# A two-helix minibinder against a Halorubrum DDE-type recombinase

The starting design was a 64-residue minibinder, two helices joined by a loop, seated against helices and loops of a DDE-type integrase/transposase/recombinase from Halorubrum. Structures and outcomes alike were computed, with each effect inferred by comparing predicted complexes, and nothing was measured.

Target sequence: MAEIVRFRMESAYLNTRLHGQKFWLYGAVDPQTNEILHVSLYPTVNKQTTRWFLTELHWRYQLDNVEFLVDDADYLGLVLAEDGYRFQIIRHGNRNAIERVFWGIERRTSSFANSFSNVALETAQNWLEAFAVYHNSRQT

Starting design: DVERLKRRLRMLREAIEILAHMLIYSDLSKGSREGTMAFFRAAVADYRRVRRELRREERRERRQ

Computed backbone of the complex, before any changes:
């Protein structure tokens, strides 16, 4: 029997005290390696943005043996159920990797003063990509 | 492990190149530029440290 691979997936407002506009961050993290698998920034959240994020994951990874670990945000669980993914809703447990990603973004955004509210979304996404690659270099 | 260190250097170089491109070509506010520059400097410092580790490991493997 092939082993189930687990991805921690979460969305959160990118809401720092320096941002004037709200954006949503989706992230997927491998909880065993602490590697950031993918992060994306969207102006809103709903079932469609969740499907777009999952499509971006499909471009990068095989998801056949993946079980998603998600919080109880309804758009995450609903899309995963509707689209036939394996998933668990986790209220507690090993969320440290995704929380480190979000905390690291918040900390750097604070020293990056007004970056996301004052730059194009594409520029903010490029910054997040640099952050993910840098974070992962420290995990391998 | 030499291959692990080489992989880390490739990843650090990729992050550095993204940040450098933003510093050169993106329209950044003063605060955004300062934060991006600090990140760039931290990534370069890490790159240099890992490169030194790699050279040390390459010498060790040659002696074995």
């Amino acid at each position: 029997m092939a082993e189930i691979v687990r991805f921690r997936m979460e969305s959160a407002y990118l809401n720092t005290r320096l941002h004037g506009q709200k954006f949503w961050l989706y992230g997927a993290v491998d909880p065993q390696t602490n590697e950031i698998l993918h992060v994306s920034l969207y102006p809103t959240v709903n079932k469609q943005t969740t499907r777009w994020f999952l499509t971006e994951l499909h471009w990068r990874y095989q998801l056949d043996n993946v079980e998603f670990l998600v919080d109880d945000a309804d758009y995450l669980g609903l899309v995963l159920a509707e689209d036939g993914y394996r998933f668990q809703i986790i209220r507690h447990g090993n969320r440290n990797a995704i929380e480190r990603v979000f905390w690291g973004i918040e900390r750097r955004t604070s020293s990056f003063a007004n970056s996301f509210s004052n730059v194009a979304l594409e520029t903010a996404q490029n910054w997040l990509e640099a952050f993910a690659v840098y974070h992962n270099s420290r995990q391998t | 492990d030499v291959e692990r260190l080489k992989r880390r250097l490739r990843m650090l170089r990729e992050a550095i190149e993204i940040l450098a491109h933003m510093l050169i070509y993106s329209d950044l506010s003063k605060g955004s530029r300062e934060g991006t520059m600090a990140f760039f400097r931290a990534a370069v410092a890490d790159y240099r440290r890992v490169r030194r580790e790699l050279r040390r490991e390459e010498r060790r493997e040659r002696r074995q």

Substitutions always refer to the binder, and residues numbered above 100 belong to the target. Helix 1 ran along the target from Thr140 to Asn126, presenting Met11, Leu12, Ala15, Ile18, Leu19 and Met22. On helix 2, Ser32 hydrogen-bonded to the Ser115 backbone, Phe39 lay among Trp127, Phe131 and Tyr134, and Asp46 paired with Arg138.

## The Phe112 loop and the Trp127 surface

The first variant was M11L/E34R/G35M. Met11 had rested on Asn136 and Ser137, Gly35 had grazed Phe112, and Glu34 had no steady partner. Predicted binding went up sharply, and all three substitutions were carried forward. Leu11 added Val133, Arg34 stayed free, and Met35 reached Phe112, Ser115, Phe116 and Trp127. Filling the aromatic hollow beside the glycine probably mattered, though no substitution was tested alone.

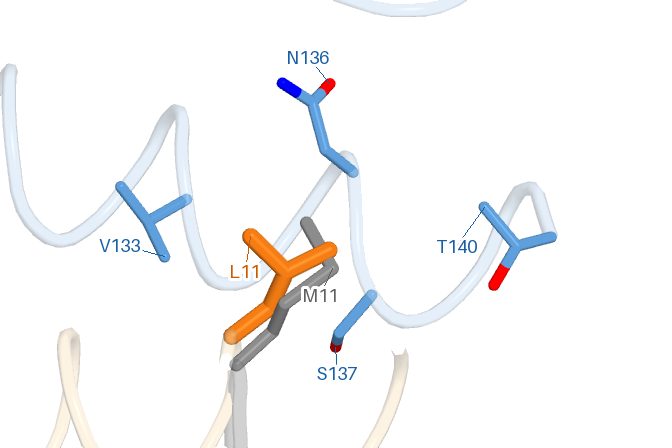
M11L beside Val133, Asn136 and Ser137, with the old side chain gray, the new one orange and target residues blue. Dashes in these pictures mark polar contacts in a single prediction; some don't hold up in repeat predictions, and the text doesn't count them.

L11M/I18L/M35Q changed both new contact residues, along with Ile18, which lay against Glu129 and Ala130. The model suggested far lower affinity than for the best design so far, and found no reliable placement. Methionine at 11 had served in the starting complex, so suspicion fell on the reshaped residue 18 or a polar amide among aromatics.

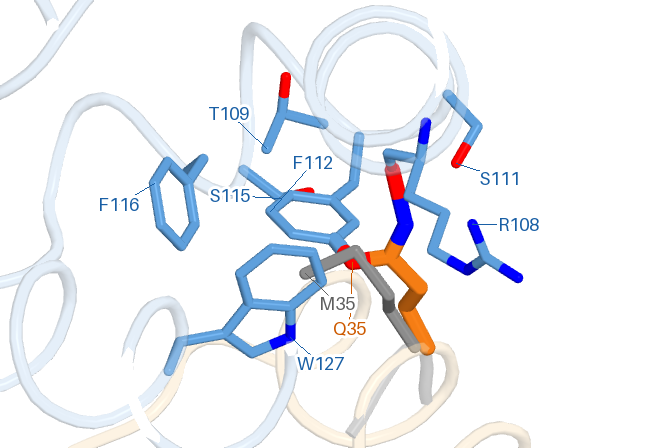
M35Q near Phe112, Phe116 and Trp127.

R7K/I18H/F39L/A43P altered Arg7, salt-bridged to the target's Glu35, Ile18 over Ala130, Phe39 in its aromatic site and Ala43 against Tyr134. This form performed far worse in the prediction, with no trustworthy pose. Proline could have distorted helix 2 at the interface, and histidine may have been too polar at 18.

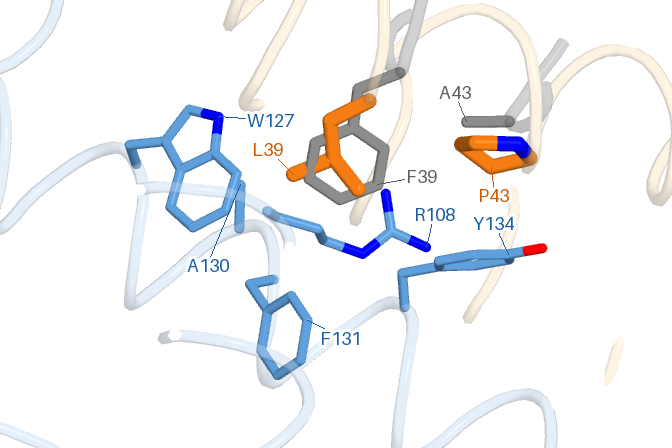
F39L and A43P with Trp127, Phe131 and Tyr134.

In S26L/S32A/F39L/R55P, Ser26 had brushed Thr123, Ser32 had skimmed the Ser115 loop, Phe39 had faced the aromatics and Arg55 had been free. Computed binding stayed flat, and the variant was set aside. Leu39 kept the phenylalanine's partners, so a ring seemed unnecessary there. Leu26 made only glancing contact, while Ala32 and Pro55 made no steady contact.

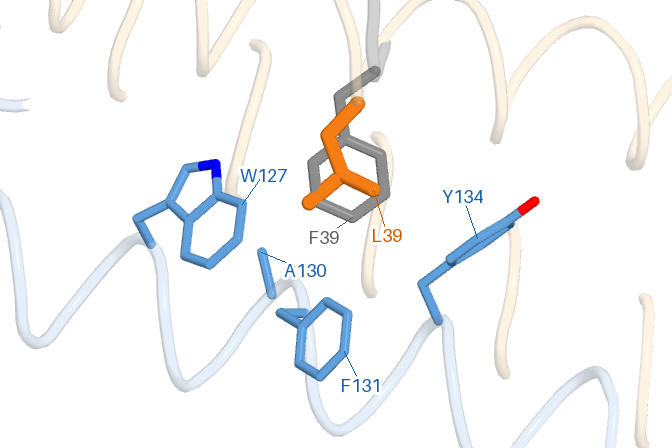
F39L among Trp127, Ala130, Phe131 and Tyr134.

## The connecting loop and the start of helix 2

L28M/S32A/M37L replaced Leu28, lightly touching Thr123, Ser32 at the Ser115 loop, and the unengaged Met37. The complex was expected to be about as strong as before, and nothing was kept. Met28 settled on Thr123 and Ala32 on Ser115 and Phe116, but these peripheral contacts apparently added little.

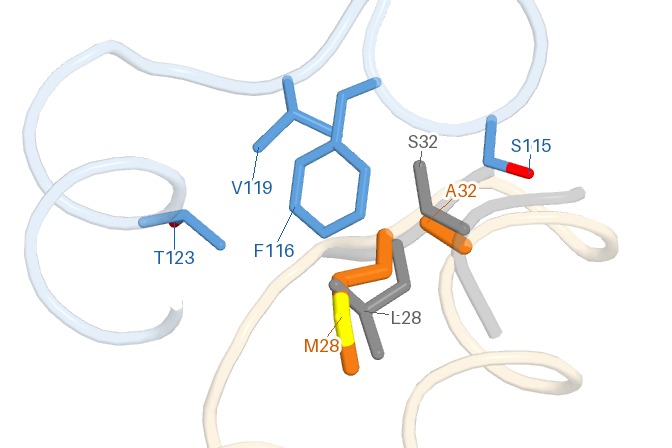
S32A and L28M near Ser115, Phe116 and Thr123.

R8Q/L11P/S32N changed Ser32 again, together with Arg8, hydrogen-bonded to the Ser137 backbone, and Leu11 beside Val133. Predicted binding fell steeply, and the binder could not be placed with confidence. Proline lacks the amide hydrogen a helix needs, making Pro11 a likely culprit, although the shorter Gln8 may also have contributed.

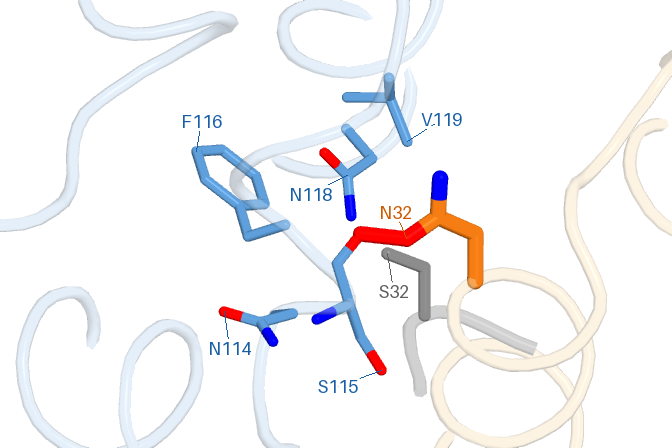
S32N beside Ser115, Phe116 and Val119.

S32Y/M35N replaced the lightly engaged Ser32 and the Met35 lodged among Phe112, Phe116 and Trp127. The model put affinity lower than before. Tyr32 reached Phe112, Phe116 and Val119, while Asn35 hydrogen-bonded to Ser111 and held Phe112 but lost Phe116 and Trp127. As with glutamine, an amide seemed a poor replacement for methionine's nonpolar bulk.

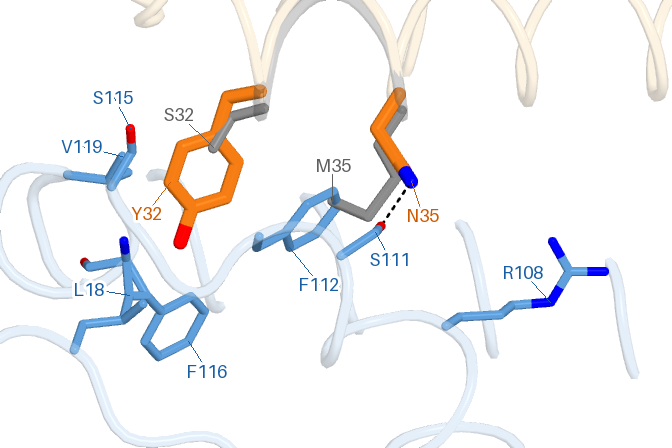
M35N and S32Y around Ser111, Phe112, Phe116 and Val119.

## Helix 1 and the Glu129 to Thr140 stretch

L11D/I18V/A43E altered the residues covering Val133, Ala130 and Tyr134, respectively. In the model, this form did far worse than the best design so far and had no dependable pose. Putting carboxylates at nonpolar contacts probably cost too much in lost hydration, and valine offered less surface than isoleucine.

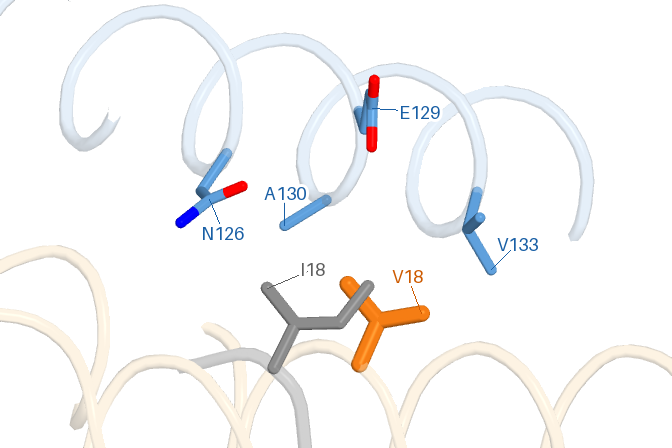
I18V near Glu129, Ala130 and Val133.

L12Y/I18V paired the same valine with a change at Leu12, which had leaned on Tyr134 and Ser137. Computed binding again dropped a long way, leaving no credible placement. Tyrosine may have been too bulky, or Ile18 may have been hard to replace, but the two could not be separated.

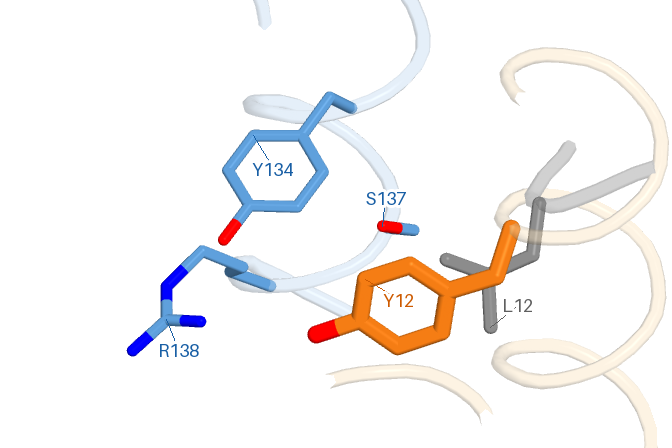
L12Y beside Tyr134, Ser137 and Arg138.

R4Q/R8Y/S32N removed Arg4 from the edge of Thr140, Arg8 from the Ser137 backbone and Ser32 from its light loop contact. The substitutions were expected to weaken the complex greatly, and the pose became uncertain. Loss of the Arg8 hydrogen bond was plausible as a cause, though both variants lacking it so far also carried Asn32.

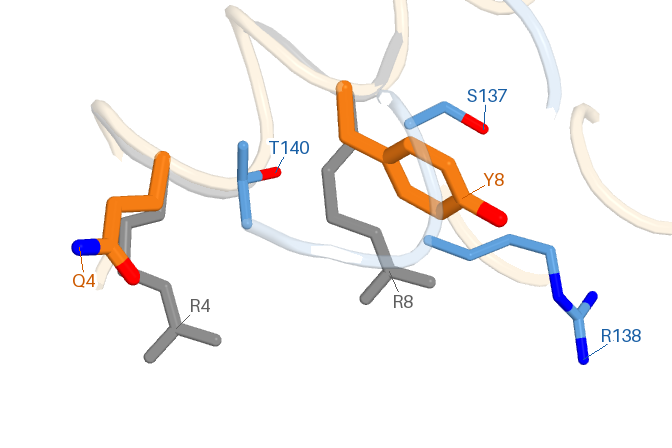
R8Y and R4Q near Ser137 and Thr140, with the variant laid onto the earlier design's pose.

In E14R/H21N/F39L/A43V, Glu14 had sat on Val133 near the like-charged Glu129, His21 had been free, and Phe39 and Ala43 had both touched Tyr134. Predicted binding rose, and this became the best design so far. Arg14 formed a salt bridge with Glu129, despite approaching the target's Arg60. Leu39 and Val43 kept their predecessors' partners, and Asn21 stayed free. Turning repulsion into attraction was the likeliest explanation, though it was not isolated.

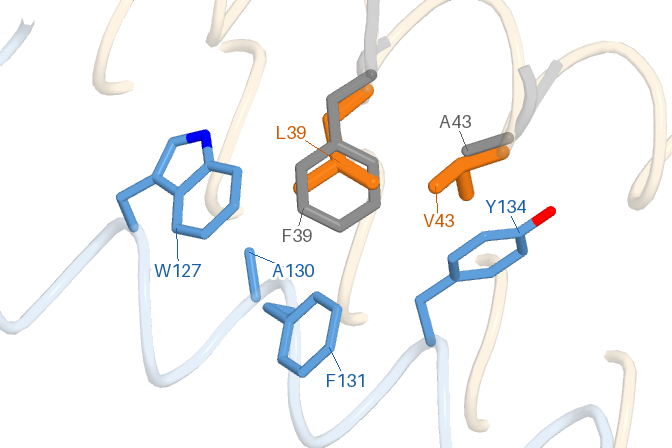
F39L and A43V against Trp127, Phe131 and Tyr134.

R7V/L19E replaced Arg7, paired with the target's Glu35, and Leu19, resting on Ala130. The model suggested much lower affinity. Val7 lost the salt bridge, Glu19 brought a charge against Ala130's methyl group, and Ser29 lost its hydrogen bond to the Ser115 backbone. Either substitution could have been costly.

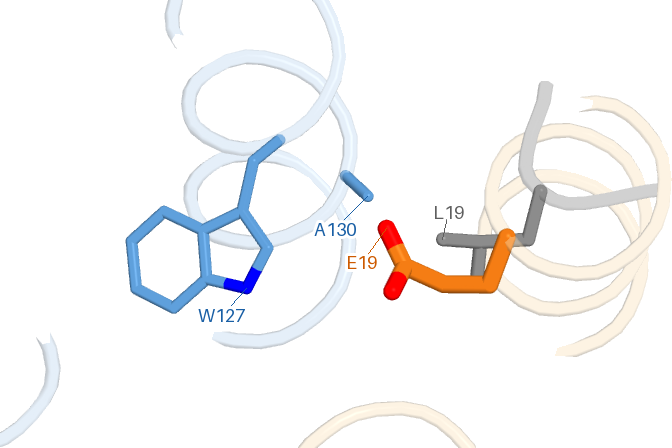
L19E beside Trp127 and Ala130.

## Helix 2 from Ser115 to Tyr134

K30S/S32A changed the unengaged Lys30 and Ser32, which now touched Phe116 and shared a main-chain hydrogen bond with Ser115. The variant was predicted to perform on a par with the best design so far and was not kept. Ala32 preserved both interactions, and Ser30 stayed free. A bond between backbones needs no hydroxyl, which probably explained the tolerance.

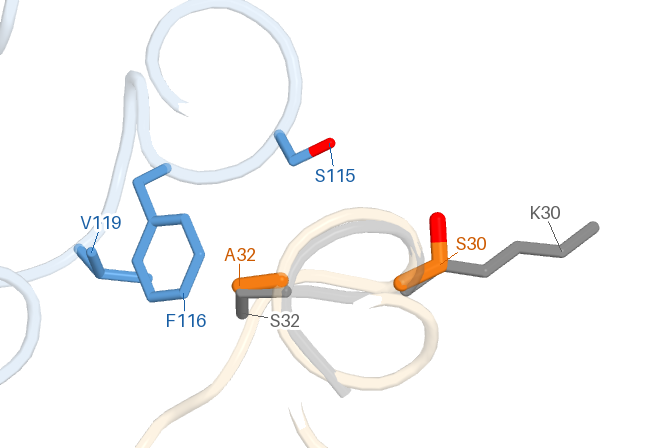
S32A and K30S, shown with Ser115, Phe116 and Val119.

S29G/A42E replaced Ser29, hydrogen-bonded to the Ser115 backbone, and Ala42, which touched Tyr134. Computed binding went up, and both were carried forward. Glu42 formed a salt bridge with Arg108 and a hydrogen bond to Tyr134, while the binder's Arg34 and Ala38 closed on Phe112. Gly29 merely grazed Val119, so the glutamate seemed the likelier source of the gain.

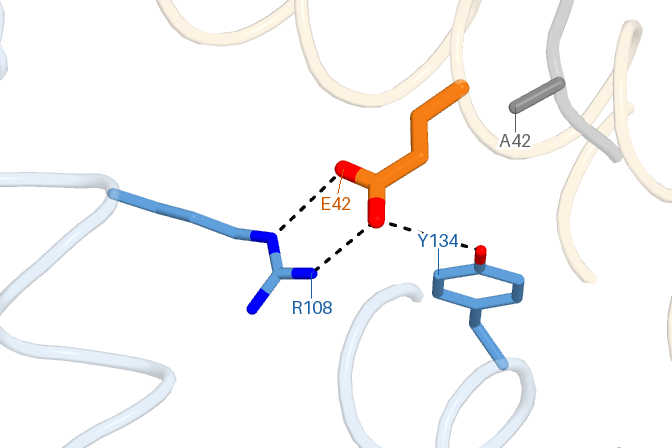
A42E with Arg108 and Tyr134.

## Both helices around Val133 and Tyr134

L11V/E42L changed that glutamate and the leucine spanning Val133, Asn136 and Ser137. The complex was expected to be far weaker. Val11 reached only Val133, Leu42 touched Tyr134 without either polar bond, and Arg7 lost the target's Glu35. Position 11 apparently needed more reach, and position 42 a polar tip.

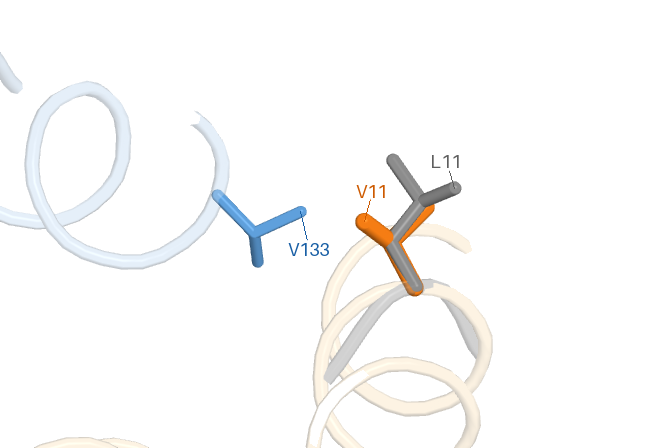
L11V beside Val133, with the old binder laid onto the new pose.

R14K/L39R/E42D altered the partners of Glu129 and Arg108, as well as Leu39 among the aromatics. Predicted binding plunged, with no convincing pose. Lysine and aspartate kept their charges but shortened the reach. The more obvious liability was Arg39, a positive charge in a hydrophobic site close to Arg108.

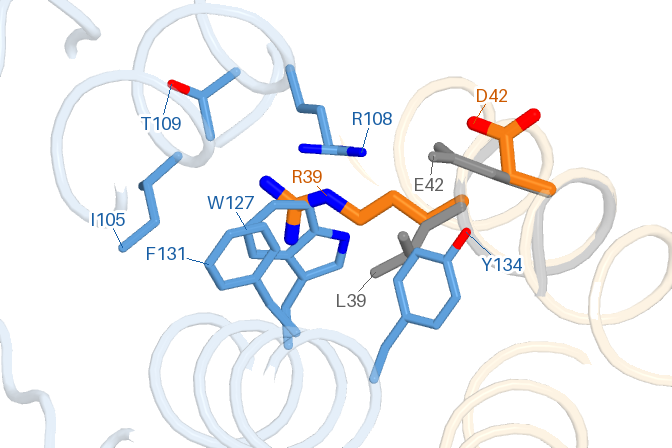
L39R and E42D near Arg108, Trp127, Phe131 and Tyr134, with the variant laid onto the earlier design's pose.

R8V/R14F/A15G/M22S replaced Arg8 at Ser137, Arg14 at Glu129, Ala15 on Val133 and Tyr134, and Met22 on Thr123, Asn126 and Trp127. The model left affinity far lower than before. Phe14 held Val133 without the salt bridge, and the other new residues made only faint contact. Helix 1 seemed to have loosened along its length, with glycine perhaps destabilizing it too.

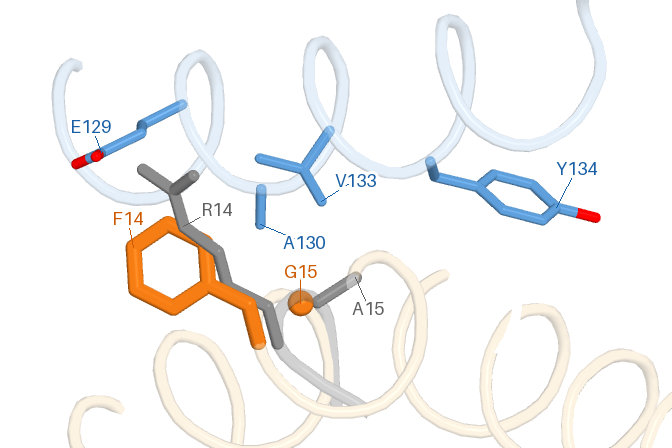
R14F and A15G along Glu129, Ala130, Val133 and Tyr134.

## What the target wants from a binder

The best design overall combined M11L/E34R/G35M, E14R/H21N/F39L/A43V and S29G/A42E. It had a confidently modelled interface and was predicted to bind far better than the starting design.

Final design: DVERLKRRLRLLRRAIEILANMLIYSDLGKGSRRMTMALFREVVADYRRVRRELRREERRERRQ

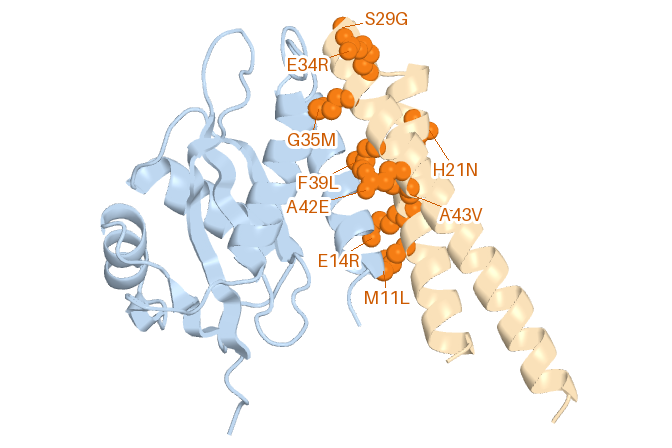
The whole final complex, with the target pale blue, the binder pale orange and side chains that differ from the start as orange spheres.

Although substitutions always came in groups, the predictions favored a nonpolar core. On helix 2, that meant methionine at 35 among Phe112, Phe116 and Trp127, leucine or phenylalanine at 39, and alanine or valine at 43. On helix 1, it meant Leu11, Leu12, Ala15, Ile18, Leu19 and Met22, with Ala15 the one small side chain.

Around this core, the predictions favored long, complementary charges: Arg14 for Glu129, Glu42 for Arg108 and Tyr134, and Arg7 for the target's Glu35, with Arg8 bonding to the Ser137 backbone. Serine or alanine sufficed at 32. They disfavored proline within the contacting stretches of helix, charged or polar residues in the core, and shortened side chains at the main contacts, and every variant that replaced Ile18 or Arg8 fared far worse in the model.